The target is the TRAP-T-associated universal stress protein TeaD from Desulfovibrionaceae.

Target sequence: MKIEKVLVPVDGSEYSRRAVEYAADFASMVGASVVLLTCRLEVTSLLSKELYEKAITDLDAHAEELLGPYKDIFAKAHVSVTEMVLGGIPEDTIMQVAKGENCDIIIMGSRGYSDIKGLFLGSTTHRVLQLAECPVTVIR

Starting binder: GRRKPRREAKLIVRGSDSAGDVTATVDEDDDEDEDLRLFYITRGGVETAFTAKQLRSLPGVEVEDETVVLDLPYEVPDPVTLDAALFLR

The two are predicted to dock like this:
Amino acid sequence: MKIEKVLVPVDGSEYSRRAVEYAADFASMVGASVVLLTCRLEVTSLLSKELYEKAITDLDAHAEELLGPYKDIFAKAHVSVTEMVLGGIPEDTIMQVAKGENCDIIIMGSRGYSDIKGLFLGSTTHRVLQLAECPVTVIR
Amino acid sequence: GRRKPRREAKLIVRGSDSAGDVTATVDEDDDEDEDLRLFYITRGGVETAFTAKQLRSLPGVEVEDETVVLDLPYEVPDPVTLDAALFLR
């Protein structure tokens, strides 16, 4: 197995930052490129077209701000990065991108940002571990 | 979803003592294809899930039943370097 493309899903949490730092070192050592992915909230199609498009634009802009520091980490490591901002259920989106971009490994944090509301620490990561067709590295 | 129980897999490291902190676990066998059985290799706070087939595709790695053998050519000082060494060989 040769590693040419690494998928790094992020959500702005400290866990994602640690995953990005690991992925930068790893990708640099093996000569791989990175797909840097963040999932934004879906916006209901029940809104008017104008309200829907405004909501998407605002969410995409926020996601691009979130990705900036991560891009800097990869740039300092001389690792080529493709950025993706997609709506949808995170684990489904991660699986779709891994397949569609022919990613050879997924490197991600053990948990996400949403534990403040009693959300399930690690639920996305657990689902990715169960569903992925490529190796998954989990950073704690 | 419900996760399969994991149990300790036997890990044999050849060629170096530097992988002394590496451990392996494996999903309990439950009538599934042996090639798709998930192994979890853990070192220094990093865990990677592989199918048995994926592990066998790595240079210097053998998988039989619940035993994983890693042939390491050099001392490997940290988890990132260990992972890179497995994939670059």

All structures here are computed, and each effect comes from comparing predicted interfaces rather than from measurement.

## Mutant 1

Q54W with D83N is expected to hurt. In the starting binder, Gln54 of the first helix hydrogen-bonds to the backbone of target Glu133 and rests against Cys134 and Pro135. Asp83, in the second helix, hydrogen-bonds to target Tyr22 and touches Phe26. The mutant cannot be placed reliably, so neither edit can be singled out.

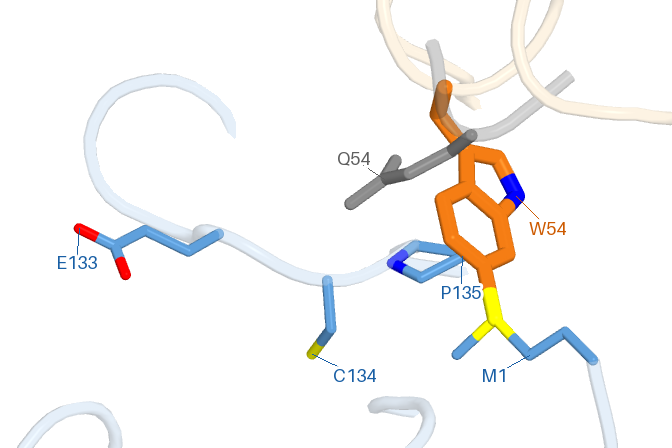
Q54W near target Met1, Glu133, Cys134 and Pro135, with the old side chain gray, the new one orange and target residues blue. The close-ups each come from a single predicted structure, whose polar contacts are dashed; only those that persist from model to model count as bonds in the text.

## Mutant 2

The pair V46F and A49V is expected to hurt. Both lie in the binder's fifth strand, where Val46 sits against target Tyr22 and Ile139, and Ala49 makes a backbone hydrogen bond with target Val136. Added bulk may crowd this strand pairing, though the mutant's placement is too uncertain to tell.

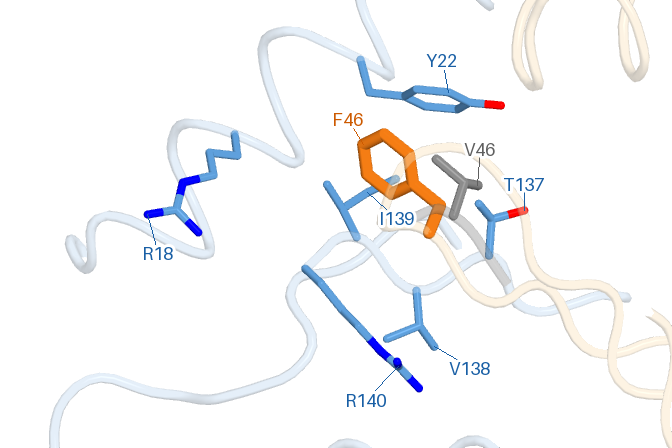
V46F laid onto the earlier pose, near target Tyr22, Ile139 and their neighbors.

## Mutant 3

L38M is expected to help, and the mutant becomes the incumbent. Leucine and methionine at this position in the fourth strand both only graze target Leu129. The more flexible methionine might settle better, but the contacts do not explain the gain.

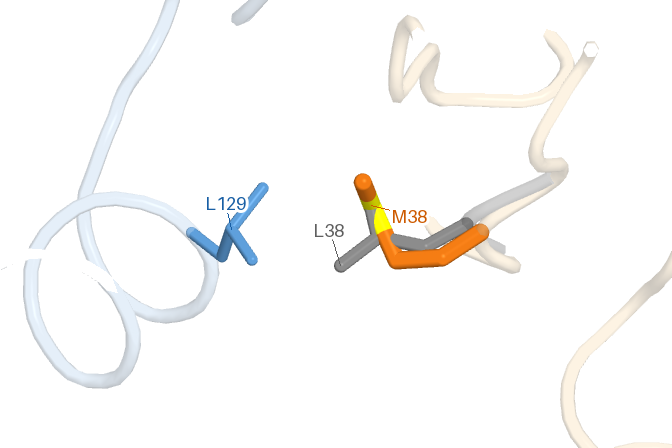
L38M beside target Leu129.

## Mutant 4

Together, E47S and L88R are expected to hurt. Serine keeps the backbone hydrogen bond from binder Glu47 to target Val138. Near the binder's C-terminus, Leu88 lies against target Val30, whereas arginine only brushes target Met1. Losing that hydrophobic contact is a plausible cost, although the serine may also contribute.

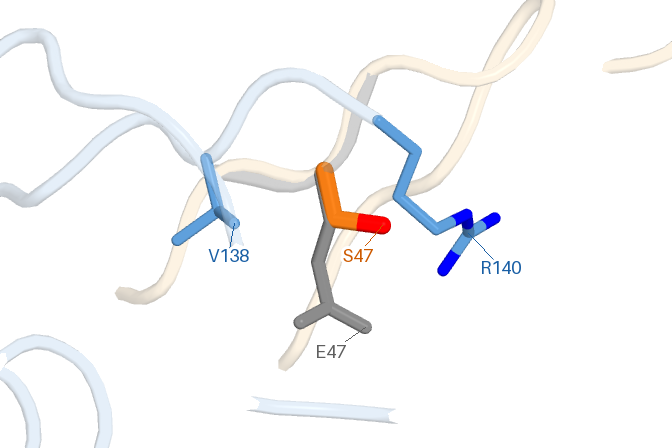
E47S beside target Val138 and Arg140.

## Mutant 5

Combining G1P and V80A is expected to hurt badly. Binder Gly1 hardly reaches target His126, but Val80, in the second helix, nestles among target Tyr22, Asp25, Phe26 and Met29. Alanine would fill less of that space, making it the likelier cause, but the prediction yields no dependable arrangement to check.

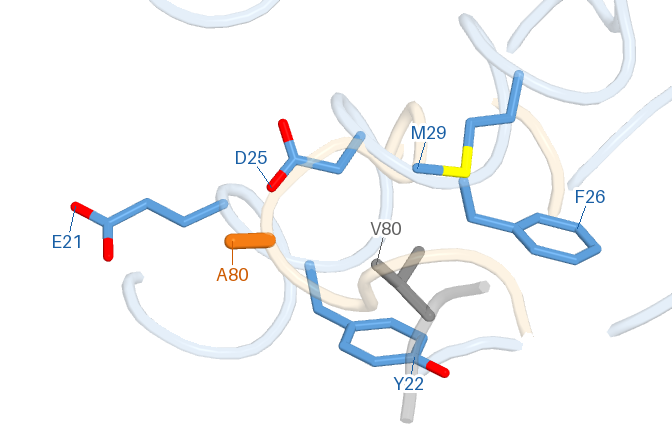
V80A laid onto the earlier pose, near target Glu21, Tyr22, Asp25, Phe26 and Met29.

## Mutant 6

E47D plus L58F is expected to hurt considerably. Aspartate retains the backbone bond to target Val138, and phenylalanine meets target Met1 as the binder's loop residue Leu58 does. Binder Phe87, however, loses touch with Met1. The new ring may disturb that corner, though this small change hardly accounts for the size of the loss.

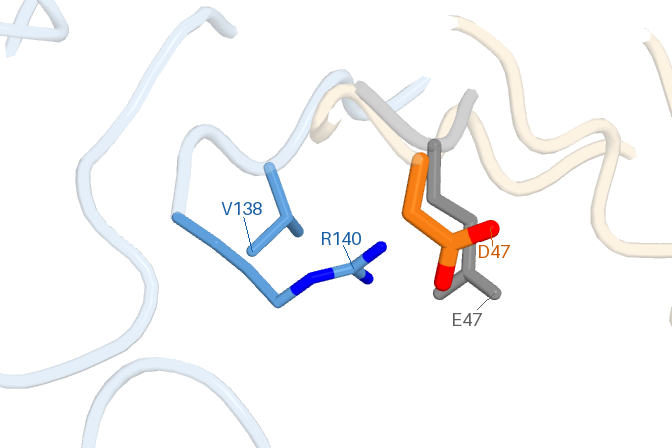
E47D beside target Val138 and Arg140.

## Mutant 7

V80W and L88N are expected to hurt severely. The incumbent's Val80 fits against the target helix bearing Tyr22 and Phe26, and its Leu88 covers Val30. The mutant has no trustworthy docking position. Tryptophan may be too large for its site, and asparagine too polar for a valine partner.

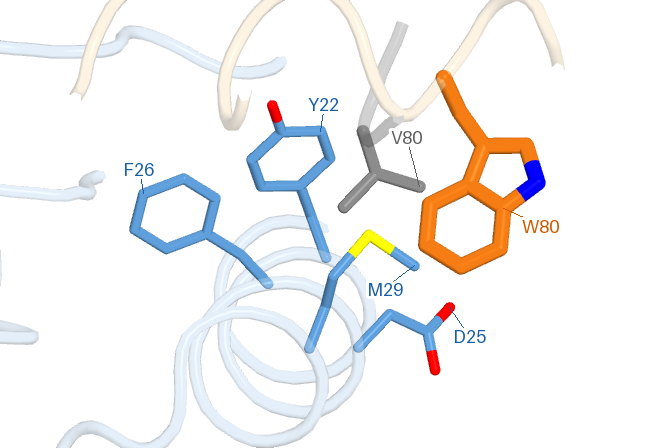
V80W among target Tyr22, Asp25, Phe26 and Met29.

## Mutant 8

R56K with Y74A is expected to help greatly, and both edits carry forward. Neither binder position, 56 in the first helix or 74 in a loop, touches the target consistently before or after. The contacts leave the gain unexplained; an effect on the binder's own fold is possible.

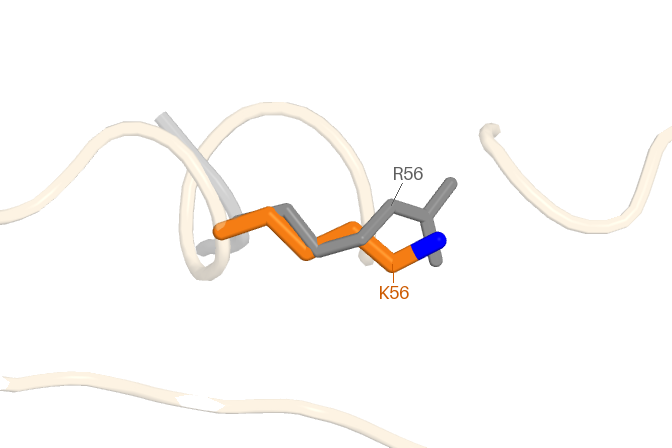
R56K, with no target residue close enough to draw.

## Mutant 9

The edits T48N and D83W are expected to hurt markedly. Asparagine preserves the hydrogen bond and packing between binder Thr48 and target Thr137. Tryptophan gives up Asp83's bond to target Tyr22 and only skims Tyr22 and Phe26. The incumbent's backbone bond from Pro79 to Tyr22 also disappears, suggesting that the large ring unseats the second helix.

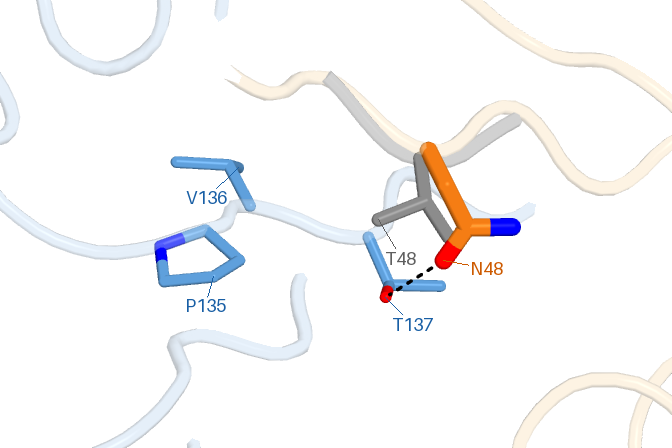
T48N near target Pro135, Val136 and Thr137.

## Mutant 10

E47Y paired with F87L is expected to hurt a great deal. Tyrosine keeps the backbone bond to target Val138 and adds packing with Val138 and Leu129. But binder Phe87 spans target Met1, Ile3, Phe26 and Ile105, while leucine reaches only Phe26, probably underfilling this hydrophobic patch. Binder Leu88 picks up Ile3, yet Gly45 loses its backbone bond to target Arg140, and Gln54 and Ser57 lose target Met1.

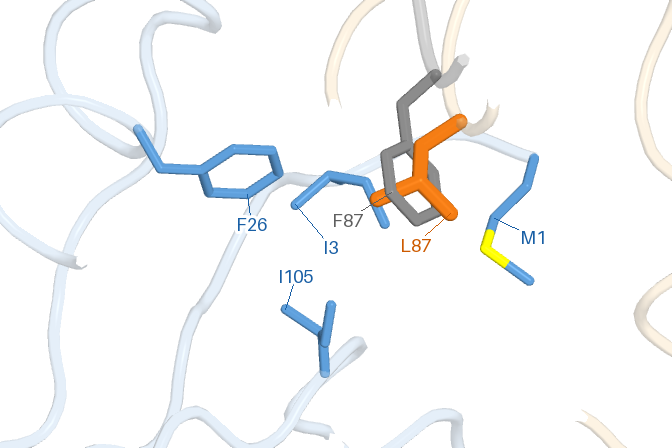
F87L among target Met1, Ile3, Phe26 and Ile105.

## Mutant 11

A49L and F50K together are expected to hurt heavily. The binder shifts, and the backbone at position 49 pairs with target Val138 instead of Val136. Lysine trades Phe50's contact with target Pro135 for a hydrogen bond to Thr137. Binder Gly45 and Arg3 lose target Arg140 and His126 respectively, and binder Arg6 approaches the like-charged Arg140. New contacts with target Phe120 and Leu129 apparently cannot offset the slipped strand.

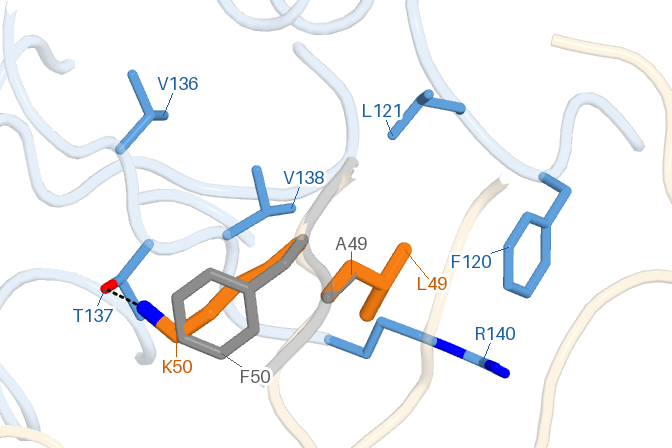
A49L and F50K, with the old binder laid onto the new pose, near target Val136, Thr137, Val138 and Arg140.

## Mutant 12

On its own, T81D is expected to hurt substantially. Both residues make only glancing contact with target Met29, but backbone bonds from binder Ser57 to target Met1 and from binder Pro79 to target Tyr22 vanish. Aspartate's charge may unsettle the second helix, an indirect effect at best.

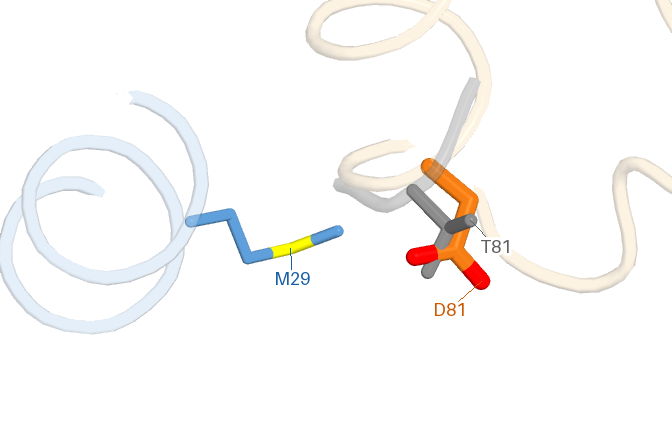
T81D beside target Met29.

## Mutant 13

The single edit T48L is expected to hurt strongly. Leucine cannot make threonine's side-chain hydrogen bond to target Thr137 and leans on target Tyr22 instead. Binder Asp83 takes up a bond to Thr137, while Ser57 loses its bond to target Met1. Position 48 seems to need a compact polar group.

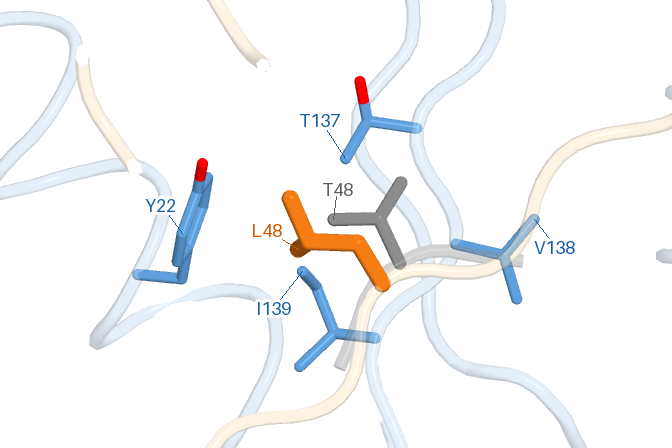
T48L, with the old binder laid onto the new pose, near target Tyr22, Thr137, Val138 and Ile139.

## Mutant 14

R2P with D83L is expected to help, giving a new incumbent. Binder position 2 has no lasting target contact either way. Leucine replaces Asp83's hydrogen bond with packing against target Tyr22, Phe26 and Thr137. Binder Ala84 gains Phe26, though Ser57 loses its bond to target Met1. A medium-sized hydrophobe plausibly suits this aromatic surface better than a charge or a bulky tryptophan, but the proline may share the credit.

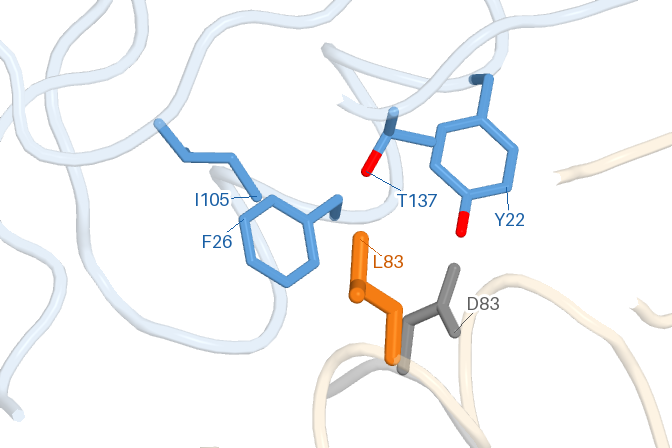
D83L among target Tyr22, Phe26, Ile105 and Thr137.

## Mutant 15

R3Q and A84Y are expected to hurt sharply. Glutamine keeps binder Arg3's contact with target His126 and adds Leu121. Binder Ala84 tucks against target Phe26 and Met29, whereas tyrosine finds no stable partner, perhaps for lack of room. The binder moves, gaining a bond from Gln54 to the backbone of target Cys134 but losing backbone bonds to target Arg140 and Tyr22.

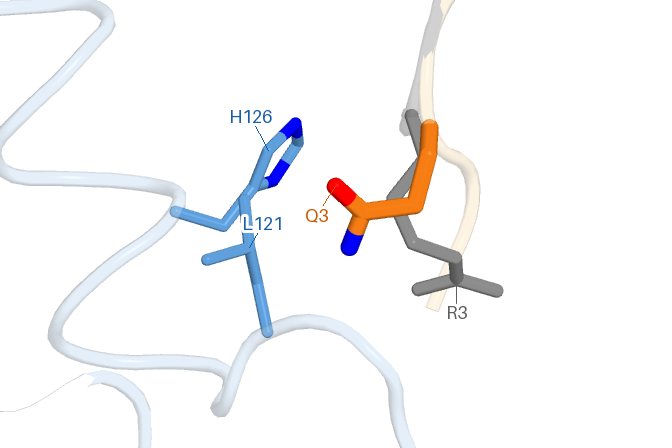
R3Q, with the old binder laid onto the new pose, near target Leu121 and His126.

## Mutant 16

P79W alone is expected to hurt by a wide margin. Tryptophan lies against target Tyr22, but Pro79's backbone hydrogen bond to that residue is gone, and binder Leu83 loses target Thr137. Proline probably sets the start of the second helix in a way the large ring cannot.

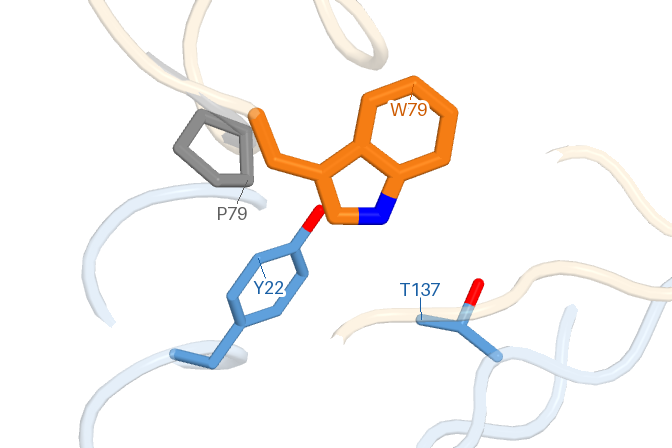
P79W near target Tyr22 and Thr137.

## Mutant 17

F50I combined with A84Y is expected to hurt badly. Isoleucine still meets target Pro135, as Phe50 does. Tyrosine keeps Ala84's contact with target Met29 but not Phe26, and binder Gln54, Pro79 and Val80 lose their respective links to target Met1, Tyr22 and Asp25. Both A84Y mutants fare poorly, consistent with crowding, though neither isolates the edit.

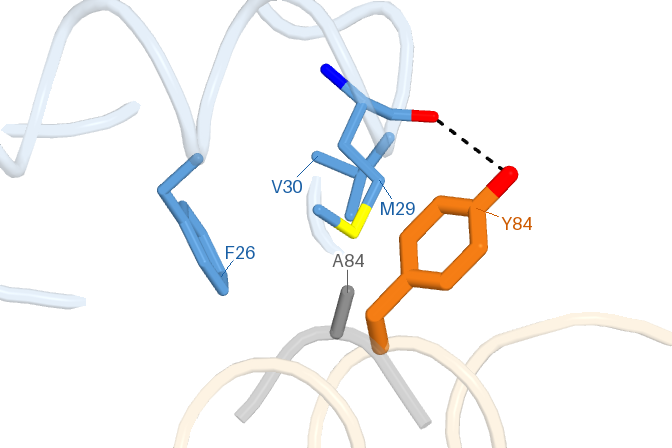
A84Y near target Phe26, Met29 and Val30.

## What the target wants

The best design is mutant 14, which carries R2P, L38M, R56K, Y74A and D83L. Its interface is confidently modelled and predicted to be far better than the starting one.

Final binder: GPRKPRREAKLIVRGSDSAGDVTATVDEDDDEDEDLRMFYITRGGVETAFTAKQLKSLPGVEVEDETVVLDLPAEVPDPVTLLAALFLR

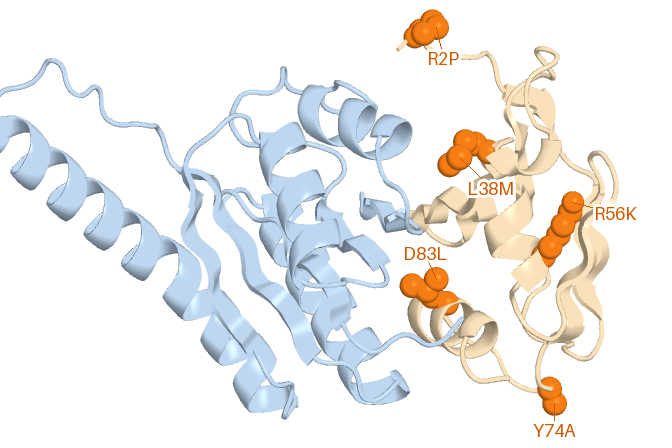
The final complex, with the target pale blue, the binder pale orange and side chains that differ from the start as orange spheres.

The predictions favor a binder strand that pairs through the backbones of Gly45, Glu47 and Ala49 with target Arg140, Val138 and Val136. Along it, they favor compact residues at 46 and 49, threonine at 48 to bond with target Thr137, and phenylalanine at 50 against target Pro135. Beyond the strand, binder Gln54 bonds to the backbone of target Glu133, and Leu58 covers target Met1.

On the second helix, the predictions favor closely fitted hydrophobes facing the target surface around Tyr22 and Phe26: proline at 79, valine at 80, leucine at 83, alanine at 84 and phenylalanine at 87, followed by Leu88 against target Val30. They disfavor large aromatics at 79, 80, 83 and 84, aspartate at 81, leucine at 48 and polar replacements at 88. Much of this rests on paired edits, so the evidence is firmest at 48, 79 and 81. Positions away from the target also deserve attention, since the largest predicted gain comes from R56K and Y74A together.